Engineer: The target is an SCP2 domain-containing protein from unclassified Spirochaetota.

Target sequence: MKFKLLLYILGRKLIKKANSDAEFKKKVSEKNCVVQIKTADNKKGRYYTFSNGTVTSTGGIAQNPAVSLVWKDAKTAFDAMKSGKTMEALQNGSLKLEGDGATALWFAGIAKEAK

Starting nanobody, numbered sequentially like the target: QVQLVESGGGLVQAGDSLRLSCAASGLTVSTNVMGWFRQAPGREREFVASIAWFGLTEYGTDSVKGRFAISRDNAKNTMYLQMNSLKPEDTAVYYCAALEFLTNSGVRRYWGQGTQVTVSS

The two are predicted to dock like this:
Amino acid sequence: MKFKLLLYILGRKLIKKANSDAEFKKKVSEKNCVVQIKTADNKKGRYYTFSNGTVTSTGGIAQNPAVSLVWKDAKTAFDAMKSGKTMEALQNGSLKLEGDGATALWFAGIAKEAK
Amino acid sequence: QVQLVESGGGLVQAGDSLRLSCAASGLTVSTNVMGWFRQAPGREREFVASIAWFGLTEYGTDSVKGRFAISRDNAKNTMYLQMNSLKPEDTAVYYCAALEFLTNSGVRRYWGQGTQVTVSS
């Protein structure tokens, strides 16, 4: 429950900032893609669709995202995201990337800026 | 070919400082995620610190965060770990690590050979 809520809130922050900050909207417009955050068992997730500067947020699992940020489990994800230790999680394997790593790096930058 | 070469380890006394270096070739320090891990005998390798683009840093524990500082010199393509107020508990082999972000393949992880840090009481 807490993990799903964090993903929902991230979506709201991305959408709000893209609609209110022209410089942020330019950064968001750099890619047309789907970025997914999920648990490895595919039971919990959310995906963010970026299209011509427009951001949408959808609960569930996307079929063909450009990249998936795949957490070992929801508790590990919540603890790491809440404490800001996402890079540690990536280096120790608790977070894995499936797909386009460069898109994940771009997404991490805009997500940090939207907070 | 990616190479990560650590240096600066050694034997010191509790309370001393050391600065570890990780010279990188085959990848660019400023555009990847670089980090330090350590492994004491009989223990699992643990995360110490990382630095990403624009100087974004993370630390493994509050104790390490207050005593250790990760940094980089982009011109020399080198990452550093400044270790202050060393304790016997910091005794370990320290490893440089890199994550290279790849198109269509996620990330690739690289490790250095390690450098021994020994802190005597």

Analyst: Every structure and outcome here comes from computational prediction, with nothing measured in a lab.

Engineer: Round 1 edits the nanobody's CDR3, where L99 rests on target L90 and Q91, F101 on target L90, L97, G101 and L105, and S105 pairs backbones with target G99. Good or bad for binding: L99K/F101M/S105T?

Analyst: Bad, by prediction, with no reliable pose. Adding a charge and removing a ring probably suits this greasy patch poorly.

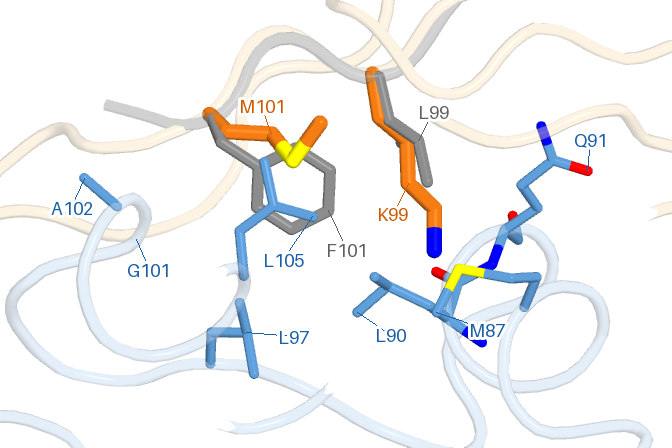
F101M and L99K overlaid on the earlier pose near target M87, L90 and L105, with old side chains gray, new ones orange and target residues blue. Throughout, dashed lines are the polar contacts of just the one model drawn; the text follows the consensus of the predictions, so the two can differ.

Engineer: In CDR2, E58 contacts target K85 and M87 and hydrogen-bonds to the target's T86–E88 backbone. CDR3's T103 and V107 graze target D100 and L97. Is E58H/T103E/V107Y a weaker or stronger partner?

Analyst: Weaker, the prediction suggests, and its placement is uncertain. Histidine may lose those bonds, or the new glutamate may repel target D100.

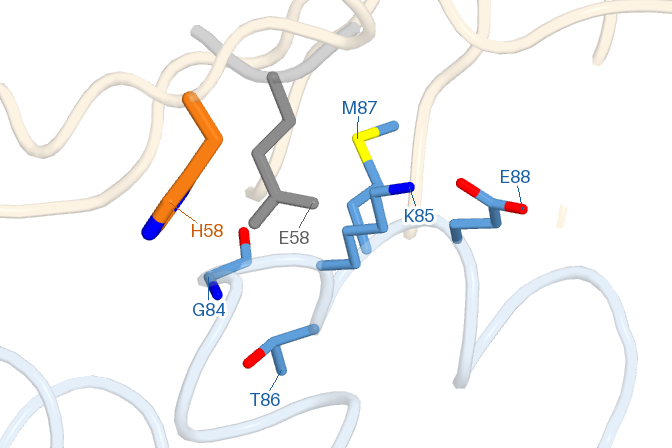
E58H beside target G84 through E88.

Engineer: Back to L99 and F101, which share target L90. By your best estimate, does L99F/F101Y strengthen, weaken or preserve binding?

Analyst: Weakens it, by this estimate, leaving no convincing pose. The hydroxyl at 101 may fit badly among target leucines, though either edit could be responsible.

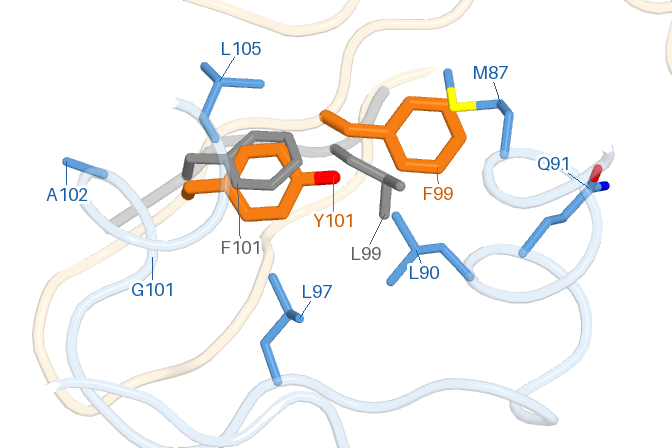
F101Y and L99F near target M87, L90, L97 and L105.

Engineer: CDR2's F54 has no lasting contact, and CDR3's N104 skims target G99 through G101. If we make F54N/N104G, do we lose affinity?

Analyst: No, we gain predicted affinity, and this becomes the reference. N54 brushes target G109, while G104's backbone hydrogen-bonds to target D100. Glycine's flexibility may let the loop settle closer, but neither edit is isolated.

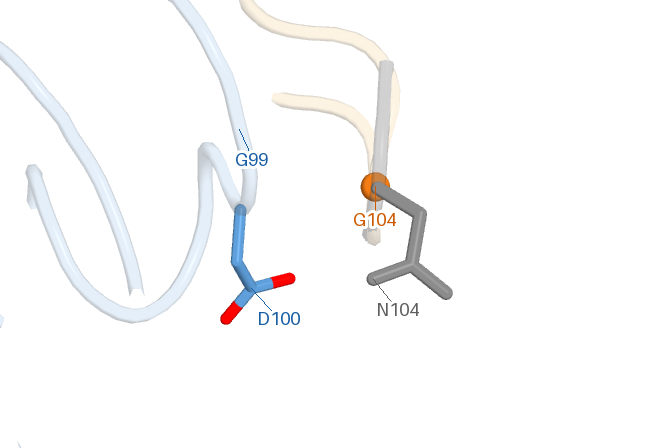
N104G beside target G99 and D100.

Engineer: E58 now touches target K85 and bonds to the backbone of target T86. CDR3's L102 pairs backbones with target G101. What happens to binding in E58R/L102A?

Analyst: It is predicted to drop sharply, with no dependable pose. Arginine cannot accept hydrogen bonds as glutamate does, and may repel target K85. Alanine's share is unknown.

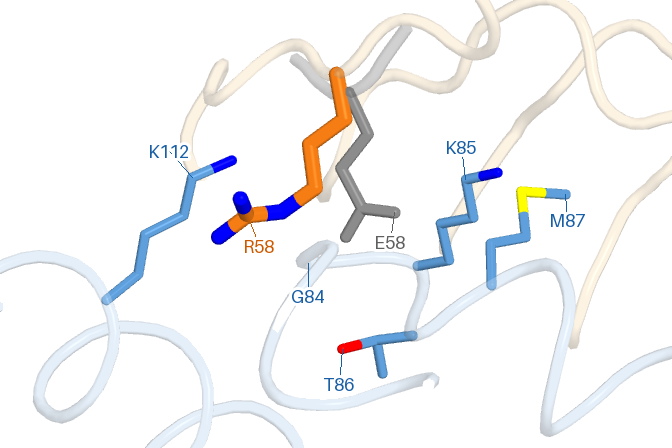
E58R overlaid on the earlier pose near target K85, T86 and M87.

Engineer: CDR1's G35 just reaches target M87. Good or bad for binding: G35S?

Analyst: Neither, as modelled, so the reference stands. Serine seems small enough to fit and hydrogen-bonds to target Q91, without evident benefit.

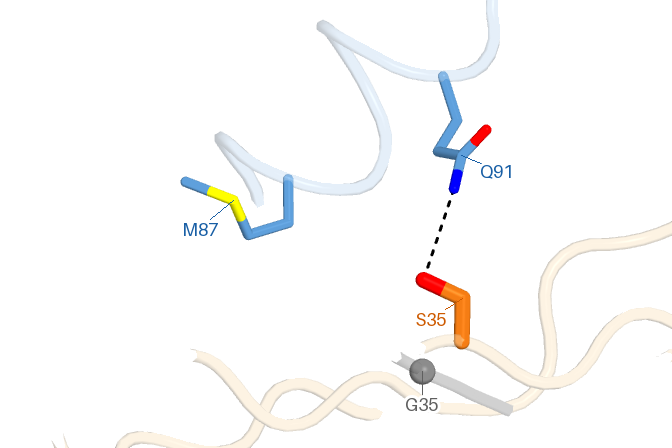
G35S near target M87 and Q91.

Engineer: CDR2's W53 lies against target L105, N54 grazes target G109, and S105 pairs backbones with target G99. Is W53H/N54S/S105L a weaker or stronger partner?

Analyst: Neither, the prediction suggests, and we keep the reference. H53 still covers target L105, S54 loses touch, and the binder's L105 only skims target G99. A new backbone bond from binder A98 to target Q91 may compensate.

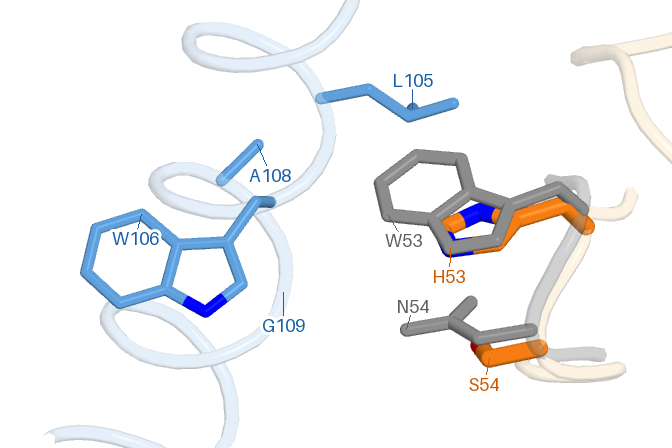
W53H and N54S near target L105, A108 and G109.

Engineer: Again take G35, at the edge of target M87. Would you estimate that G35Q strengthens, weakens or preserves binding?

Analyst: Weakens it greatly, by this estimate, and no trustworthy pose emerges. A space that accepts serine is probably too tight for glutamine.

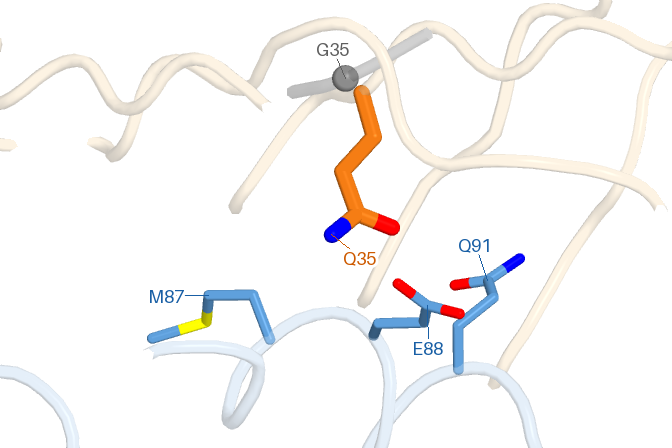
G35Q near target M87, E88 and Q91.

Engineer: CDR2's T57 brushes target K112, and S105 has its backbone bond to target G99. With T57D/S105P, do we lose affinity?

Analyst: Yes, predicted affinity falls. D57 still only brushes target K112. P105 grazes target L97 and loses the bond, while binder G104 loses its own to target D100. Proline lacks a backbone NH and may distort the loop.

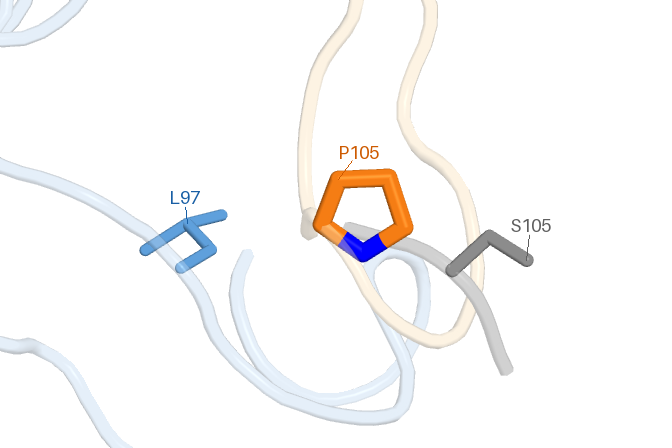
S105P near target L97, with the old binder overlaid on the new pose.

Engineer: CDR1's V33 sits against target M87, and CDR3's G106 pairs backbones with target G99. What happens to binding in V33N/G106L?

Analyst: It is expected to fall steeply, and the pose is unresolved. Asparagine may be too polar for the methionine, or leucine may disrupt the backbone pairing.

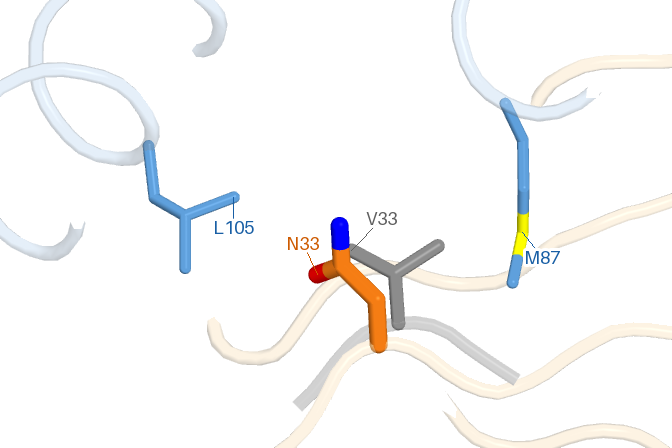
V33N near target M87 and L105.

Engineer: G104 hydrogen-bonds through its backbone to target D100. Good or bad for binding: G104Y?

Analyst: Bad, as computed. Tyrosine loses that bond and just skims target G99. Binder Y59 gains a backbone bond to target K85, but binder L99 leaves target M87 and framework W111 leaves target Q91. The bulk seems to shift the interface.

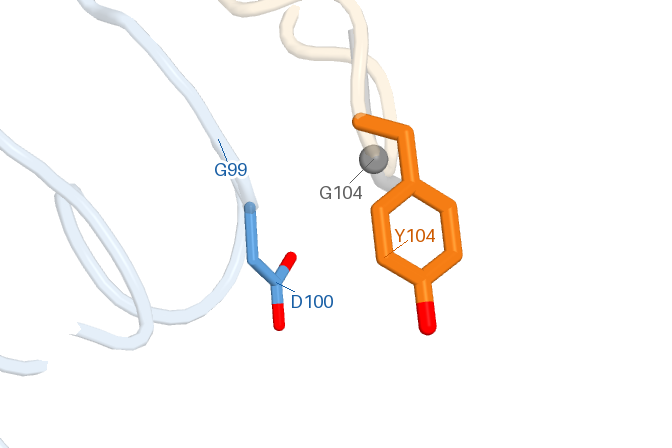
G104Y beside target G99 and D100.

Engineer: Next to G104 and its bond to target D100, T103 lightly touches target D100 and A102. Is T103I/G104F a weaker or stronger partner?

Analyst: Much weaker in the prediction, with no settled pose. That fits a ring being unwelcome at 104, though isoleucine may contribute.

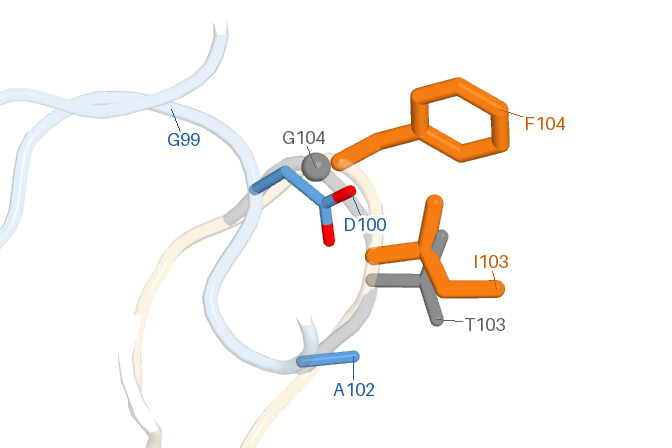
G104F and T103I near target G99, D100 and A102.

Engineer: CDR2's L56 leans on target K112, and E58 holds target K85 and T86. CDR3's R109 lies on target L90 and Q91, bonding to their backbone. What is your estimate for binding with L56W/E58T/R109H?

Analyst: It weakens, by this estimate, and the placement is unclear. Shorter side chains at 58 and 109 may fall short of their partners, but the three edits cannot be separated.

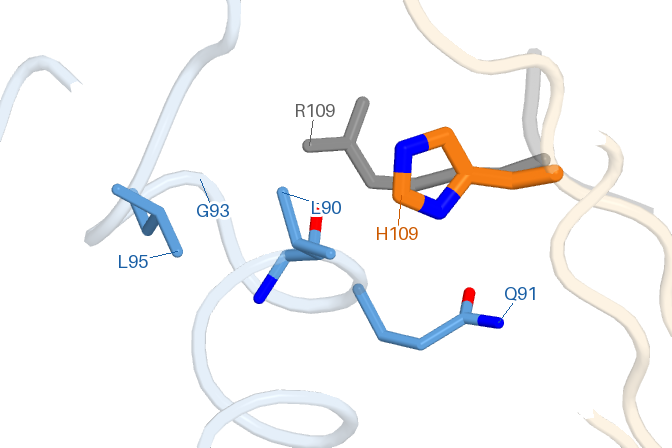
R109H near target L90, Q91, G93 and L95.

Engineer: Take E58 alone, with its contact to target K85 and bond to target T86. If we make E58S, do we lose affinity?

Analyst: Yes, modelled affinity falls. Serine only grazes target S83 through K85, and the bond is gone. Glutamate's reach and charge probably both matter.

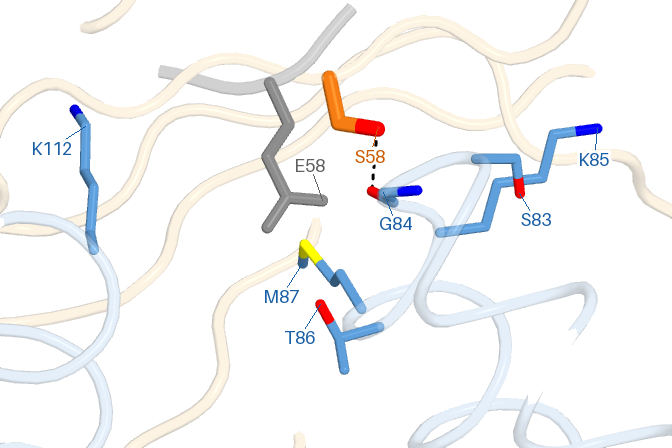
E58S near target S83 through M87.

Engineer: L99 contacts target M87, L90 and Q91, L102 pairs backbones with target G101, and R109 touches and bonds to target L90 and Q91. What happens to binding in L99Y/L102M/R109F?

Analyst: It is predicted to rise greatly, making this the reference. Y99 keeps leucine's contacts and hydrogen-bonds to target M87's backbone. F109 covers target L90 and Q91 without arginine's bonds, and M102 adds backbone pairing with target A102. Binder E58 regains target M87 and the backbone of target E88, despite the nearby like charge. The rings plausibly seat the binder better, though neither is isolated.

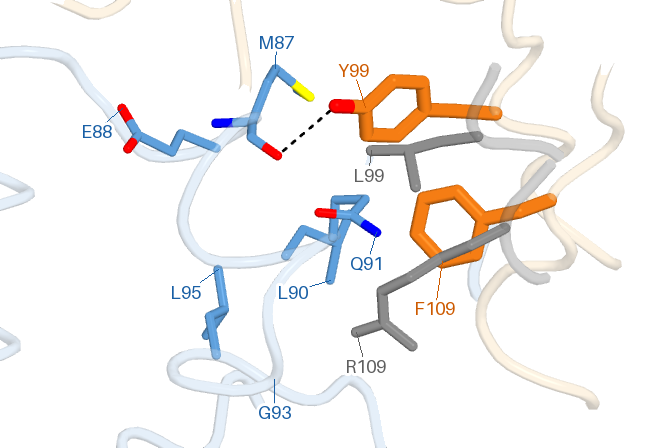
L99Y and R109F near target M87, L90 and Q91.

Engineer: V33 still rests on target M87. Good or bad for binding: V33R?

Analyst: Very bad, by prediction, with no credible pose. Together with the asparagine variant, it suggests this spot needs a compact, nonpolar side chain.

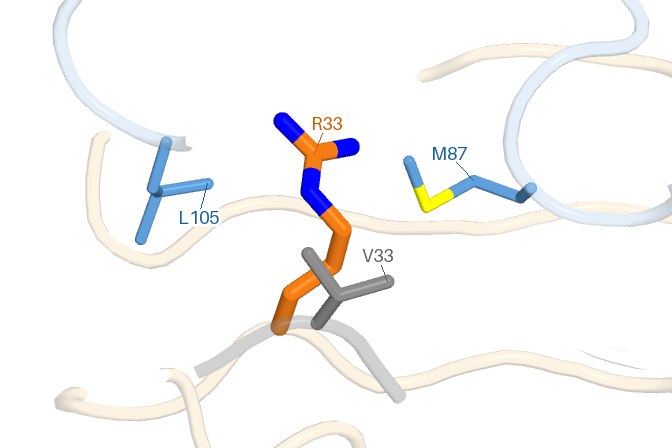
V33R near target M87 and L105.

Engineer: F109 covers target L90 and Q91. Is F109N a weaker or stronger partner?

Analyst: Far weaker, the prediction indicates. Asparagine makes no lasting contact, and binder E58 loses its hold on target M87 and E88. A large side chain here seems to steady distant contacts too.

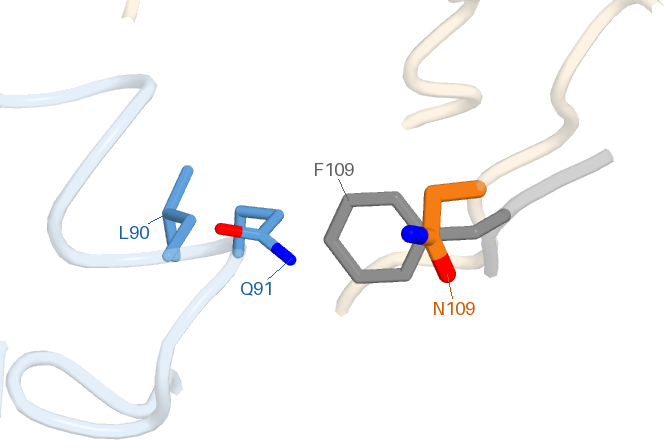
F109N near target L90 and Q91.

Engineer: M102 pairs backbones with target G101 and A102. Would you estimate that M102L strengthens, weakens or preserves binding?

Analyst: Strengthens it, by this estimate, so it becomes the reference. Leucine keeps both pairings, so the contacts don't explain the gain. It does suggest the earlier jump came from L99Y, R109F or both.

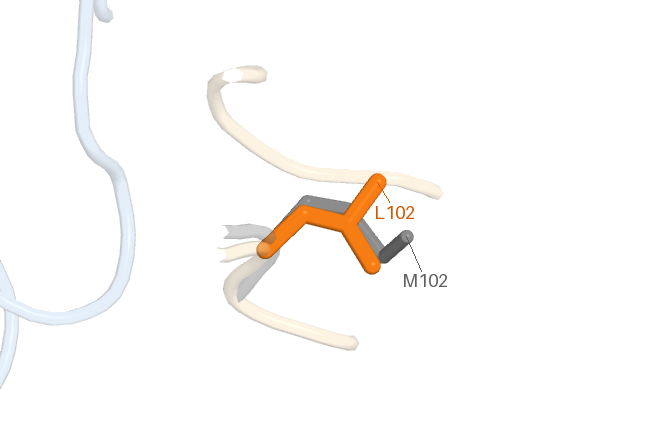
M102L, with no target residue close enough to draw.

Engineer: Which design is best overall?

Analyst: That one, carrying F54N/L99Y/N104G/R109F. It has a confidently modelled interface and is predicted to bind far better than the start.

Final sequence: QVQLVESGGGLVQAGDSLRLSCAASGLTVSTNVMGWFRQAPGREREFVASIAWNGLTEYGTDSVKGRFAISRDNAKNTMYLQMNSLKPEDTAVYYCAAYEFLTGSGVRFYWGQGTQVTVSS

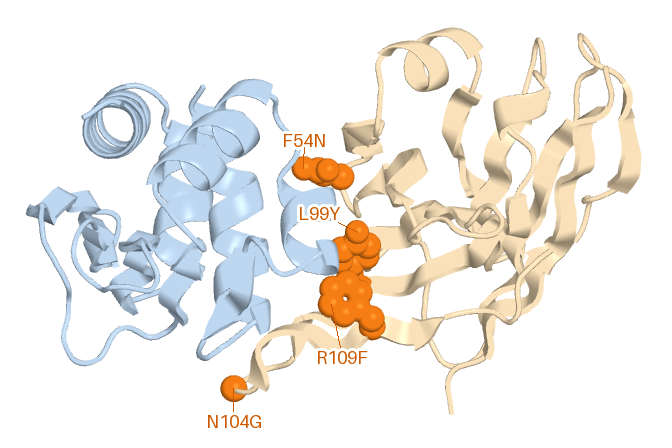
The final complex, with the target pale blue, the binder pale orange and side chains that differ from the start as orange spheres.

Engineer: What does this target want from a binder?

Analyst: The predictions favor covering the target's helical M87, L90, Q91 and L105 with nonpolar and aromatic side chains: on the binder, compact V33, F101, F109 and Y99, whose hydroxyl can also hydrogen-bond. They favor glutamate at binder 58, reaching target K85 and the backbone just beyond it.

Along target G99 through A102, they favor backbone hydrogen bonds from CDR3, with leucine over methionine at binder 102 and glycines kept at 104 and 106. Binder 53 and 54 seem more tolerant.

On the binder, they argue against polar or charged residues at 33, a long side chain at 35, replacing E58, rings at 104, a small polar residue at 109 and, less certainly, proline at 105.